Designing a minibinder against a putative phage head-tail adaptor

A tryptophan, set in a loop beside a run of arginines, marks this site on a putative phage head-tail adaptor from Mameliella. Every structure and every effect on binding described here comes from computation, not from experiment.

Target sequence: MSGADKWRRRLAFDAPAAPTTRNAFGEDVPDGWTESHVTRGDLIYQAGSEAIAAARYAGRQVLKVKIRTGTGARAIKVGWRMRLLANGTTWDVKEVDAITQRAFVFLVIEGPVS

The starting minibinder has 68 residues and no reliably predicted binding position: SAFYDFIDELKREGRTDLANDLRDASEQPGASREDYEEIFREYREDDPDVYSPAEIDELFRRFLRVFQ

Co-folded model of the target and the binder:
Amino acid sequence: MSGADKWRRRLAFDAPAAPTTRNAFGEDVPDGWTESHVTRGDLIYQAGSEAIAAARYAGRQVLKVKIRTGTGARAIKVGWRMRLLANGTTWDVKEVDAITQRAFVFLVIEGPVS
Amino acid sequence: SAFYDFIDELKREGRTDLANDLRDASEQPGASREDYEEIFREYREDDPDVYSPAEIDELFRRFLRVFQ
């Protein structure tokens, strides 16, 4: 195995539904989610970054995700959610890199949030 | 086209992940049979509780009939 464990998993990516609503604290939250893309991808543990340290301080995990590029993958934006279909957990999409390698979209996800 | 009809069939069968991966590969410049073979190989070597190796082999044979 390379120096990092990778798990290929079935993933769903959901766009936040519009319009948003405000919660009791005045924050905009999506009124729901729309499944926009389903694919398989590599979940990659990351080590030793300030983003990982900050998330761990808050009690969450930060993972990198590598998926094949395409129309669906290129639509994914910060603020979307990812569902890990094997166990039903949901994760926040925090970063999207559709530029560095033409064949792939790389994401940073944080969670699970549910 | 026969390729996109096959993609639509996969989606109707609930195999949306494979359908999307094959369509996305076809959108890349210079896509070749080897690119599609790699996708089927990845699926064949992945979680057998989702797709069995025999199921992937049959799907690959169906794909080859439309890909030419």

Each design alters the incumbent, the best design so far, and is compared with it.

Design 1. Q: Binder Asp24 lies in a loop, with no contacts that can be trusted yet. What does Asp24→His do? A: It ranks worse and is dropped. The binder still has no dependable placement, so contacts cannot explain the difference.

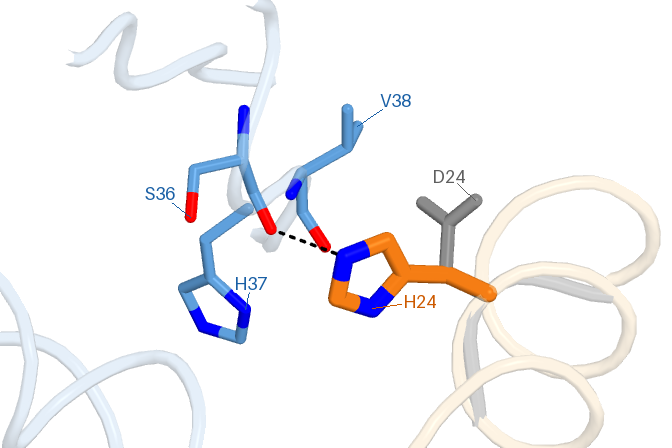
Asp24→His near target Ser36, His37 and Val38, with the old binder overlaid on the new pose (old side chain gray, new one orange, target residues blue). The close-ups each come from a single predicted structure, whose polar contacts are dashed; the discussion ignores those that don't recur across predictions.

Design 2. Q: Binder Val66, in helix 4, also has no established partner. How does Val66→Ile fare? A: It outperforms the start in silico and becomes the incumbent. The binder now settles on the target, though Ile66 makes no lasting contact with it. The extra carbon may improve the binder's own packing.

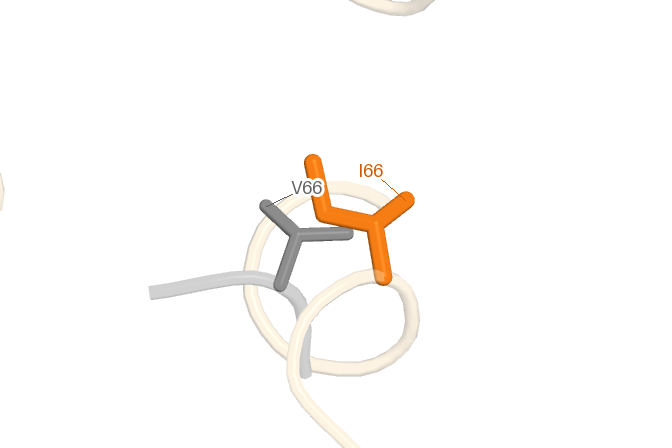
Val66→Ile, with no target residue close enough to draw.

Design 3. Q: Binder Arg23, in a loop, grazes target His37 and Gly72. What follows from Arg23→His? A: Computed binding goes down sharply, and the change is discarded. The binder's placement becomes uncertain, which such faint contacts hardly explain.

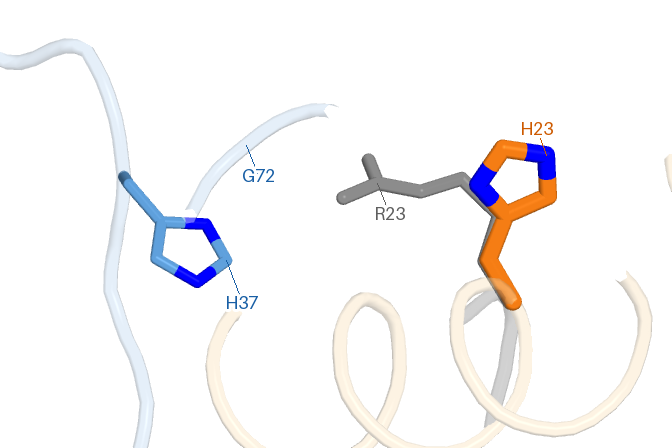
Arg23→His beside target His37 and Gly72.

Design 4. Q: Binder Glu42, in helix 3, rests against target Arg8 and forms salt bridges with Arg8 and Arg68. What happens with Glu42→Ser? A: A large predicted loss keeps Glu42 in place. No reliable pose remains, probably because serine is too short and lacks the charge to link these arginines.

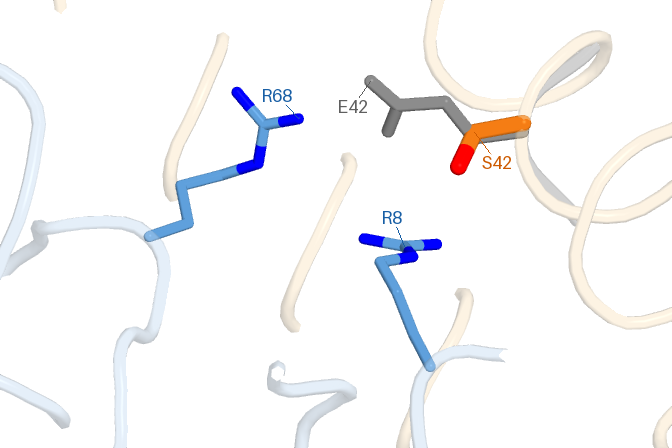
Glu42→Ser overlaid on the earlier pose, with target Arg8 and Arg68.

Design 5. Q: Binder Arg23 brushes target His37 and Gly72, while binder Tyr51, in another loop, lies against target Arg40. How does Arg23→Pro/Tyr51→Glu compare? A: The pair ranks better, and both changes carry forward. Pro23 has no stable target contact, while Glu51 still leans on Arg40 and adds a salt bridge. Binder Asp21 replaces Asp24 against target Arg68, binder Thr16 and Asp17 leave target Val38 and Arg10 respectively, and binder Arg15 nears the like-charged Arg40. The new charge pair plausibly helps, but this design cannot separate the two changes.

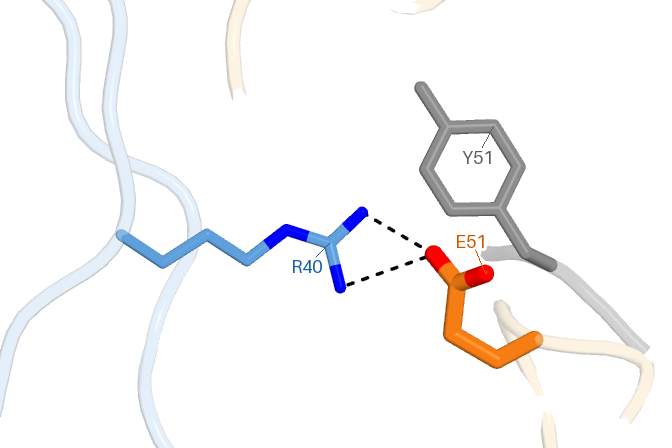
Tyr51→Glu beside target Arg40.

Design 6. Q: Binder Val50, in a loop, only skims target Arg40. What comes of Val50→Ile? A: A predicted gain makes this the incumbent. Ile50 nestles against target Arg10, suggesting that the larger hydrophobic group reaches the arginine's carbon stem. Binder Arg15 also withdraws from Arg40, possibly easing repulsion, and Glu51 loses its packing there while keeping the salt bridge.

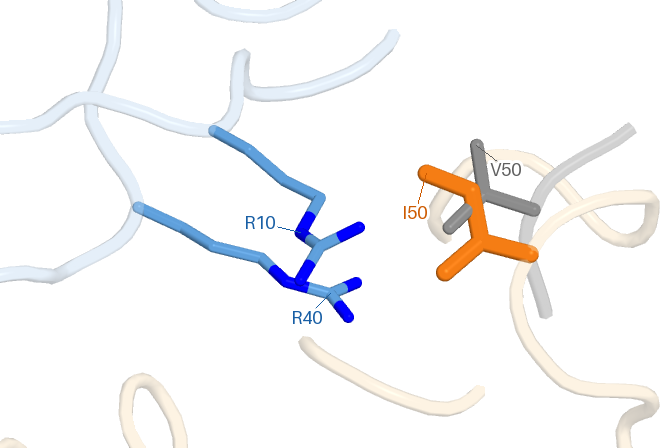
Val50→Ile with target Arg10 and Arg40.

Design 7. Q: Binder Glu51 pairs with target Arg40. What does the reversal Glu51→Tyr bring? A: It underperforms badly in silico, so Glu51 stays. Tyr51 and Ile50 both press against Arg40, but the salt bridge from position 51 is gone. With this change isolated, opposite charge appears to be worth more here than aromatic packing.

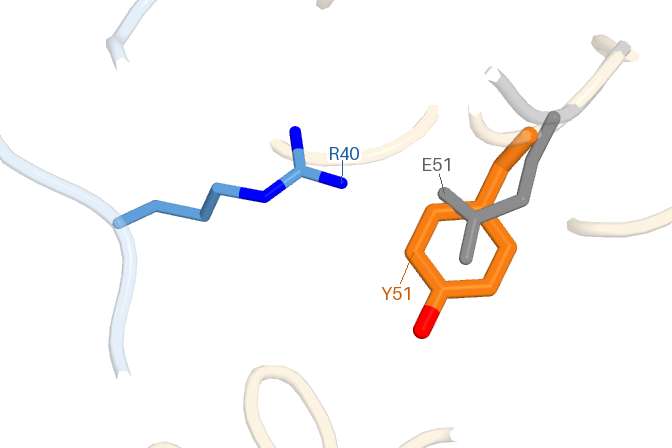
Glu51→Tyr beside target Arg40.

Design 8. Q: Binder Asp24 now has no persistent target contact. What is the effect of Asp24→Ala? A: The change is computed to be unfavorable and is set aside. Ala24 meets target Arg68, while binder Thr16 reaches target Val38 and Ile50 reaches Arg40. However, binder Glu38 loses its salt bridge to Arg68, Tyr43 its packing on target Arg8, and Asp46 its hydrogen bond to the Arg8 backbone. Since histidine also ranks worse here, aspartate may support the loop's shape or the binder's overall negative charge.

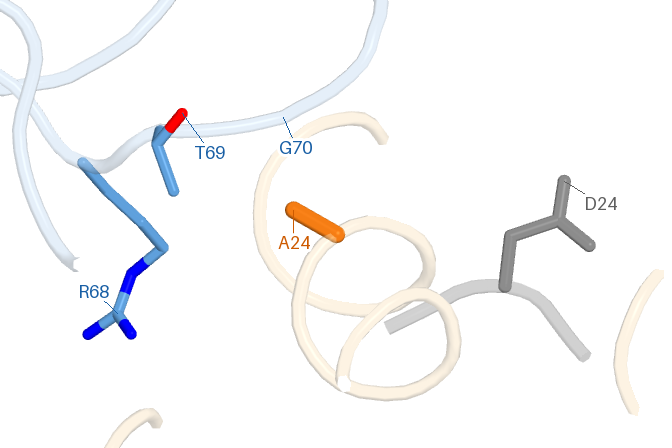
Asp24→Ala near target Arg68, Thr69 and Gly70, with the old binder overlaid on the new pose.

Design 9. Q: Binder Tyr43, in helix 3, lies against target Arg8 and Arg40. Where does Tyr43→Glu land? A: It ranks far worse and is rejected. The model no longer places the binder with confidence. An aromatic ring offers arginines a broad surface, which a negative charge apparently cannot replace at this position.

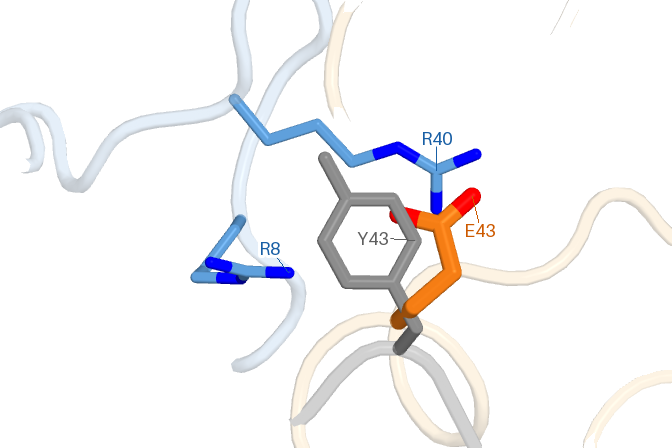
Tyr43→Glu overlaid on the earlier pose, with target Arg8 and Arg40.

Design 10. Q: Binder Glu38, in helix 3, makes a salt bridge with target Arg68. What does Glu38→Arg do? A: Computed binding goes down, and the incumbent stands. Arg38 finds no regular partner, and binder Asp46 loses its hydrogen bond to the target's Arg8 backbone, although binder Thr16 gains contact with target Val38. Turning attraction to Arg68 into repulsion is a likely cause.

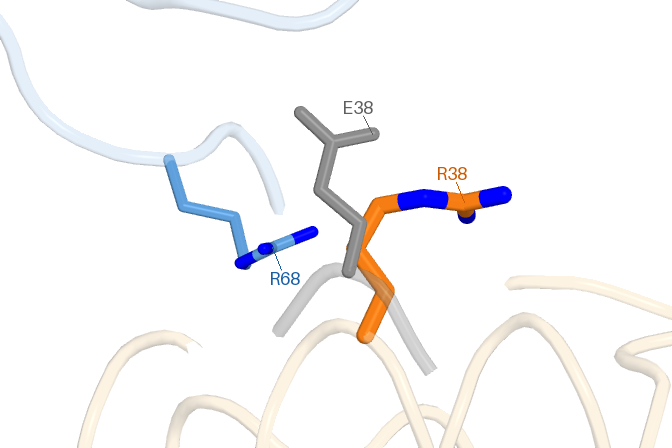
Glu38→Arg with target Arg68.

Design 11. Q: Binder Glu45, in helix 3, lightly touches target Trp7. How does Glu45→Arg turn out? A: Computed binding is essentially unchanged, and Glu45 is retained. Arg45 brushes Trp7 just as lightly, suggesting a peripheral position. Binder Glu38 loses its bridge to target Arg68, so that pairing seems dispensable.

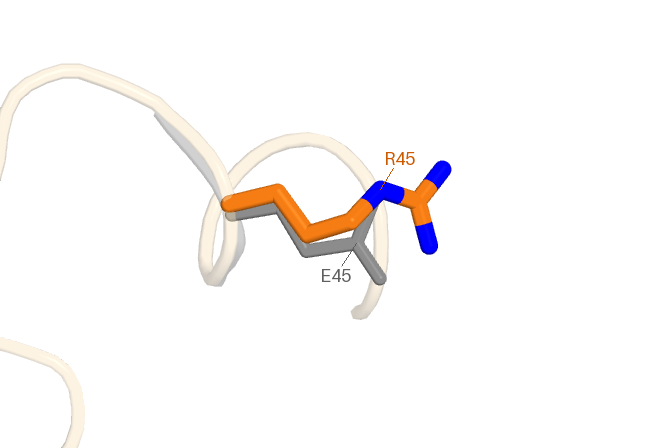
Glu45→Arg, with no target residue close enough to draw.

Design 12. Q: Binder Ile39, in helix 3, sits against target Arg68, and binder Asp47, in a loop, against target Trp7. What results from Ile39→Ser/Asp47→Phe? A: The pair is computed to be strongly unfavorable, and neither change is kept. The pose becomes unreliable. Serine gives up hydrophobic surface and phenylalanine trades charge for bulk, so either could be responsible.

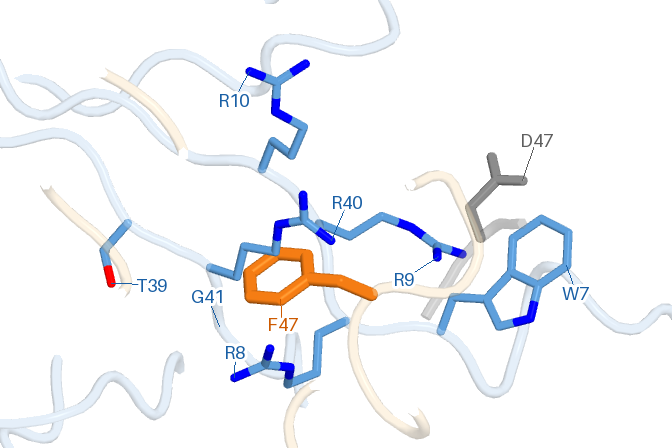
Asp47→Phe overlaid on the earlier pose, with target residues including Trp7, Arg8, Arg10 and Arg40.

Design 13. Q: Binder Glu27, in a loop, contacts target Gly70 and Thr71, hydrogen-bonds to the backbone and side chain of Thr71, and forms a salt bridge with target Arg74. What about Glu27→Lys? A: It outperforms the incumbent in silico and takes its place. Lys27 merely grazes Thr71, and the polar links from this position disappear. The contacts do not account for the gain.

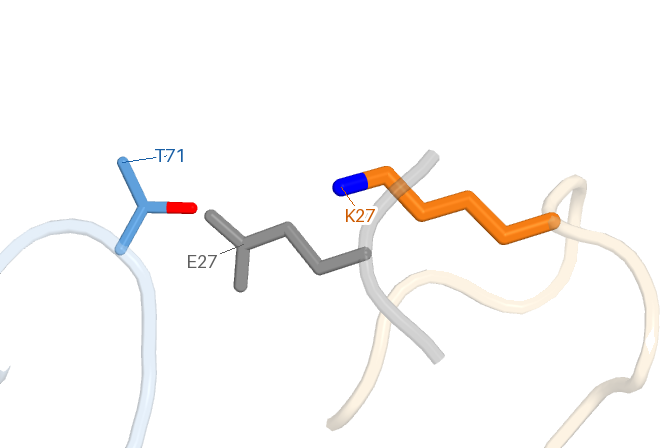
Glu27→Lys near target Thr71, with the old binder overlaid on the new pose.

Design 14. Q: Binder Asp47 rests on target Trp7. How does Asp47→Val perform? A: The predicted loss is large, so Asp47 remains. The binder has no trustworthy placement. Valine is similar in size but branched and nonpolar, so aspartate may contribute charge or loop geometry beyond simple contact.

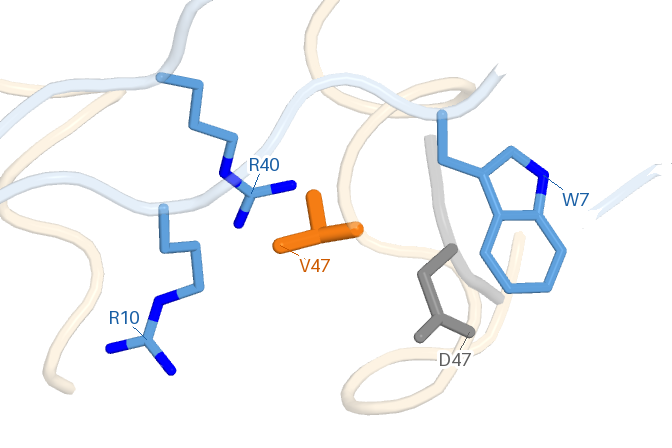
Asp47→Val overlaid on the earlier pose, with target Trp7, Arg10 and Arg40.

Design 15. Q: At the same contact with target Trp7, what does the binder change Asp47→Glu yield? A: It ranks much worse and is not adopted. Glu47 still touches Trp7 and adds a salt bridge to target Arg9. Binder Asp17 and Glu42 gain packing on target Arg10 and Arg8 respectively, but Tyr43 comes away from Arg8. Charge alone seems insufficient, and the longer side chain may shift the fit.

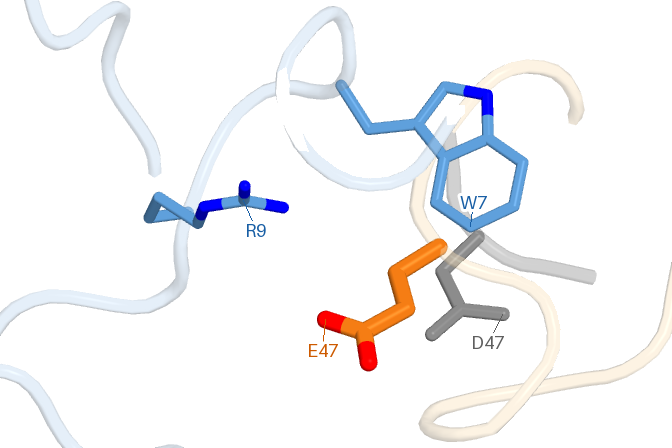
Asp47→Glu with target Trp7 and Arg9.

Design 16. Q: Binder Tyr43 lies on target Arg8 and Arg40, and binder Glu45 skims target Trp7. What follows from Tyr43→Thr/Glu45→His? A: Computed binding falls steeply, and both changes are abandoned. No convincing pose emerges. Losing the ring is the likelier cause, given designs 9 and 11, but neither change is tested alone.

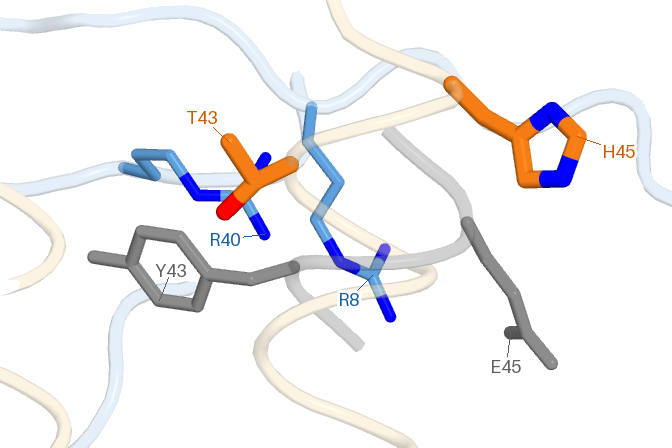
Tyr43→Thr/Glu45→His with target Arg8 and Arg40.

Design 17. Q: Binder Asp47 still sits against target Trp7. What does Asp47→Phe do by itself? A: It underperforms by a wide margin in silico and is dropped. The placement is again uncertain. Phe47 could therefore explain design 12 unaided, leaving the effect of Ser39 unknown. Taken with valine and glutamate, this suggests the position needs both aspartate's short reach and its polarity.

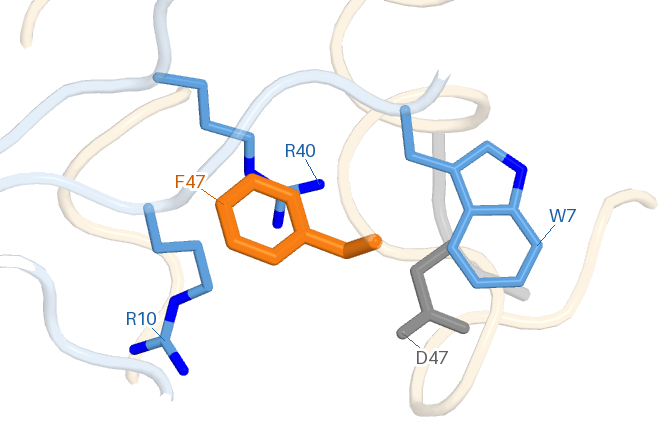
Asp47→Phe overlaid on the earlier pose, with target Trp7, Arg10 and Arg40.

The best overall is design 13, carrying Arg23→Pro/Glu27→Lys/Val50→Ile/Tyr51→Glu/Val66→Ile. It ranks far better than the start and has a confidently predicted interface.

Final sequence: SAFYDFIDELKREGRTDLANDLPDASKQPGASREDYEEIFREYREDDPDIESPAEIDELFRRFLRIFQ

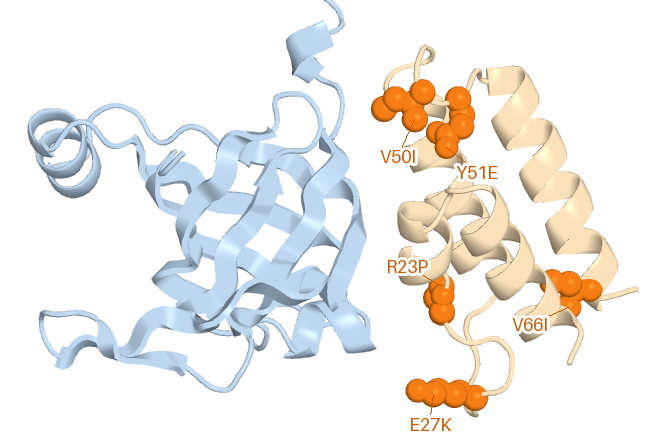
The final complex, with the target pale blue, the binder pale orange and side chains that differ from the start as orange spheres.

For this target, the predictions favor acidic side chains facing its arginines. Binder Glu42 bridges target Arg8 and Arg68, and Glu51 pairs with Arg40. Three binder residues that are never varied add support: Asp17 pairs with target Arg10 and Arg40, Asp46 with Arg8 and Arg40, and Asp21 hydrogen-bonds to Thr39. Binder Asn20, also untested, hydrogen-bonds to the target's Val38 backbone.

Among these charges, the predictions favor well-fitted packing: an aromatic ring at binder position 43 against target Arg8 and Arg40, isoleucine at 50 against Arg10, and aspartate at 47 against Trp7. Binder Pro48 on Trp7 and Ile39 on Arg68 complete the surface, though neither is changed alone. Away from the central contacts, Ile66 and Lys27 are preferred for less clear reasons.

The predictions argue against giving up the acids at binder positions 24, 42 and 51, placing a positive charge at 38, removing the ring at 43, or making position 47 longer or hydrophobic. An added salt bridge is no guarantee of a predicted gain when the surrounding fit changes with it.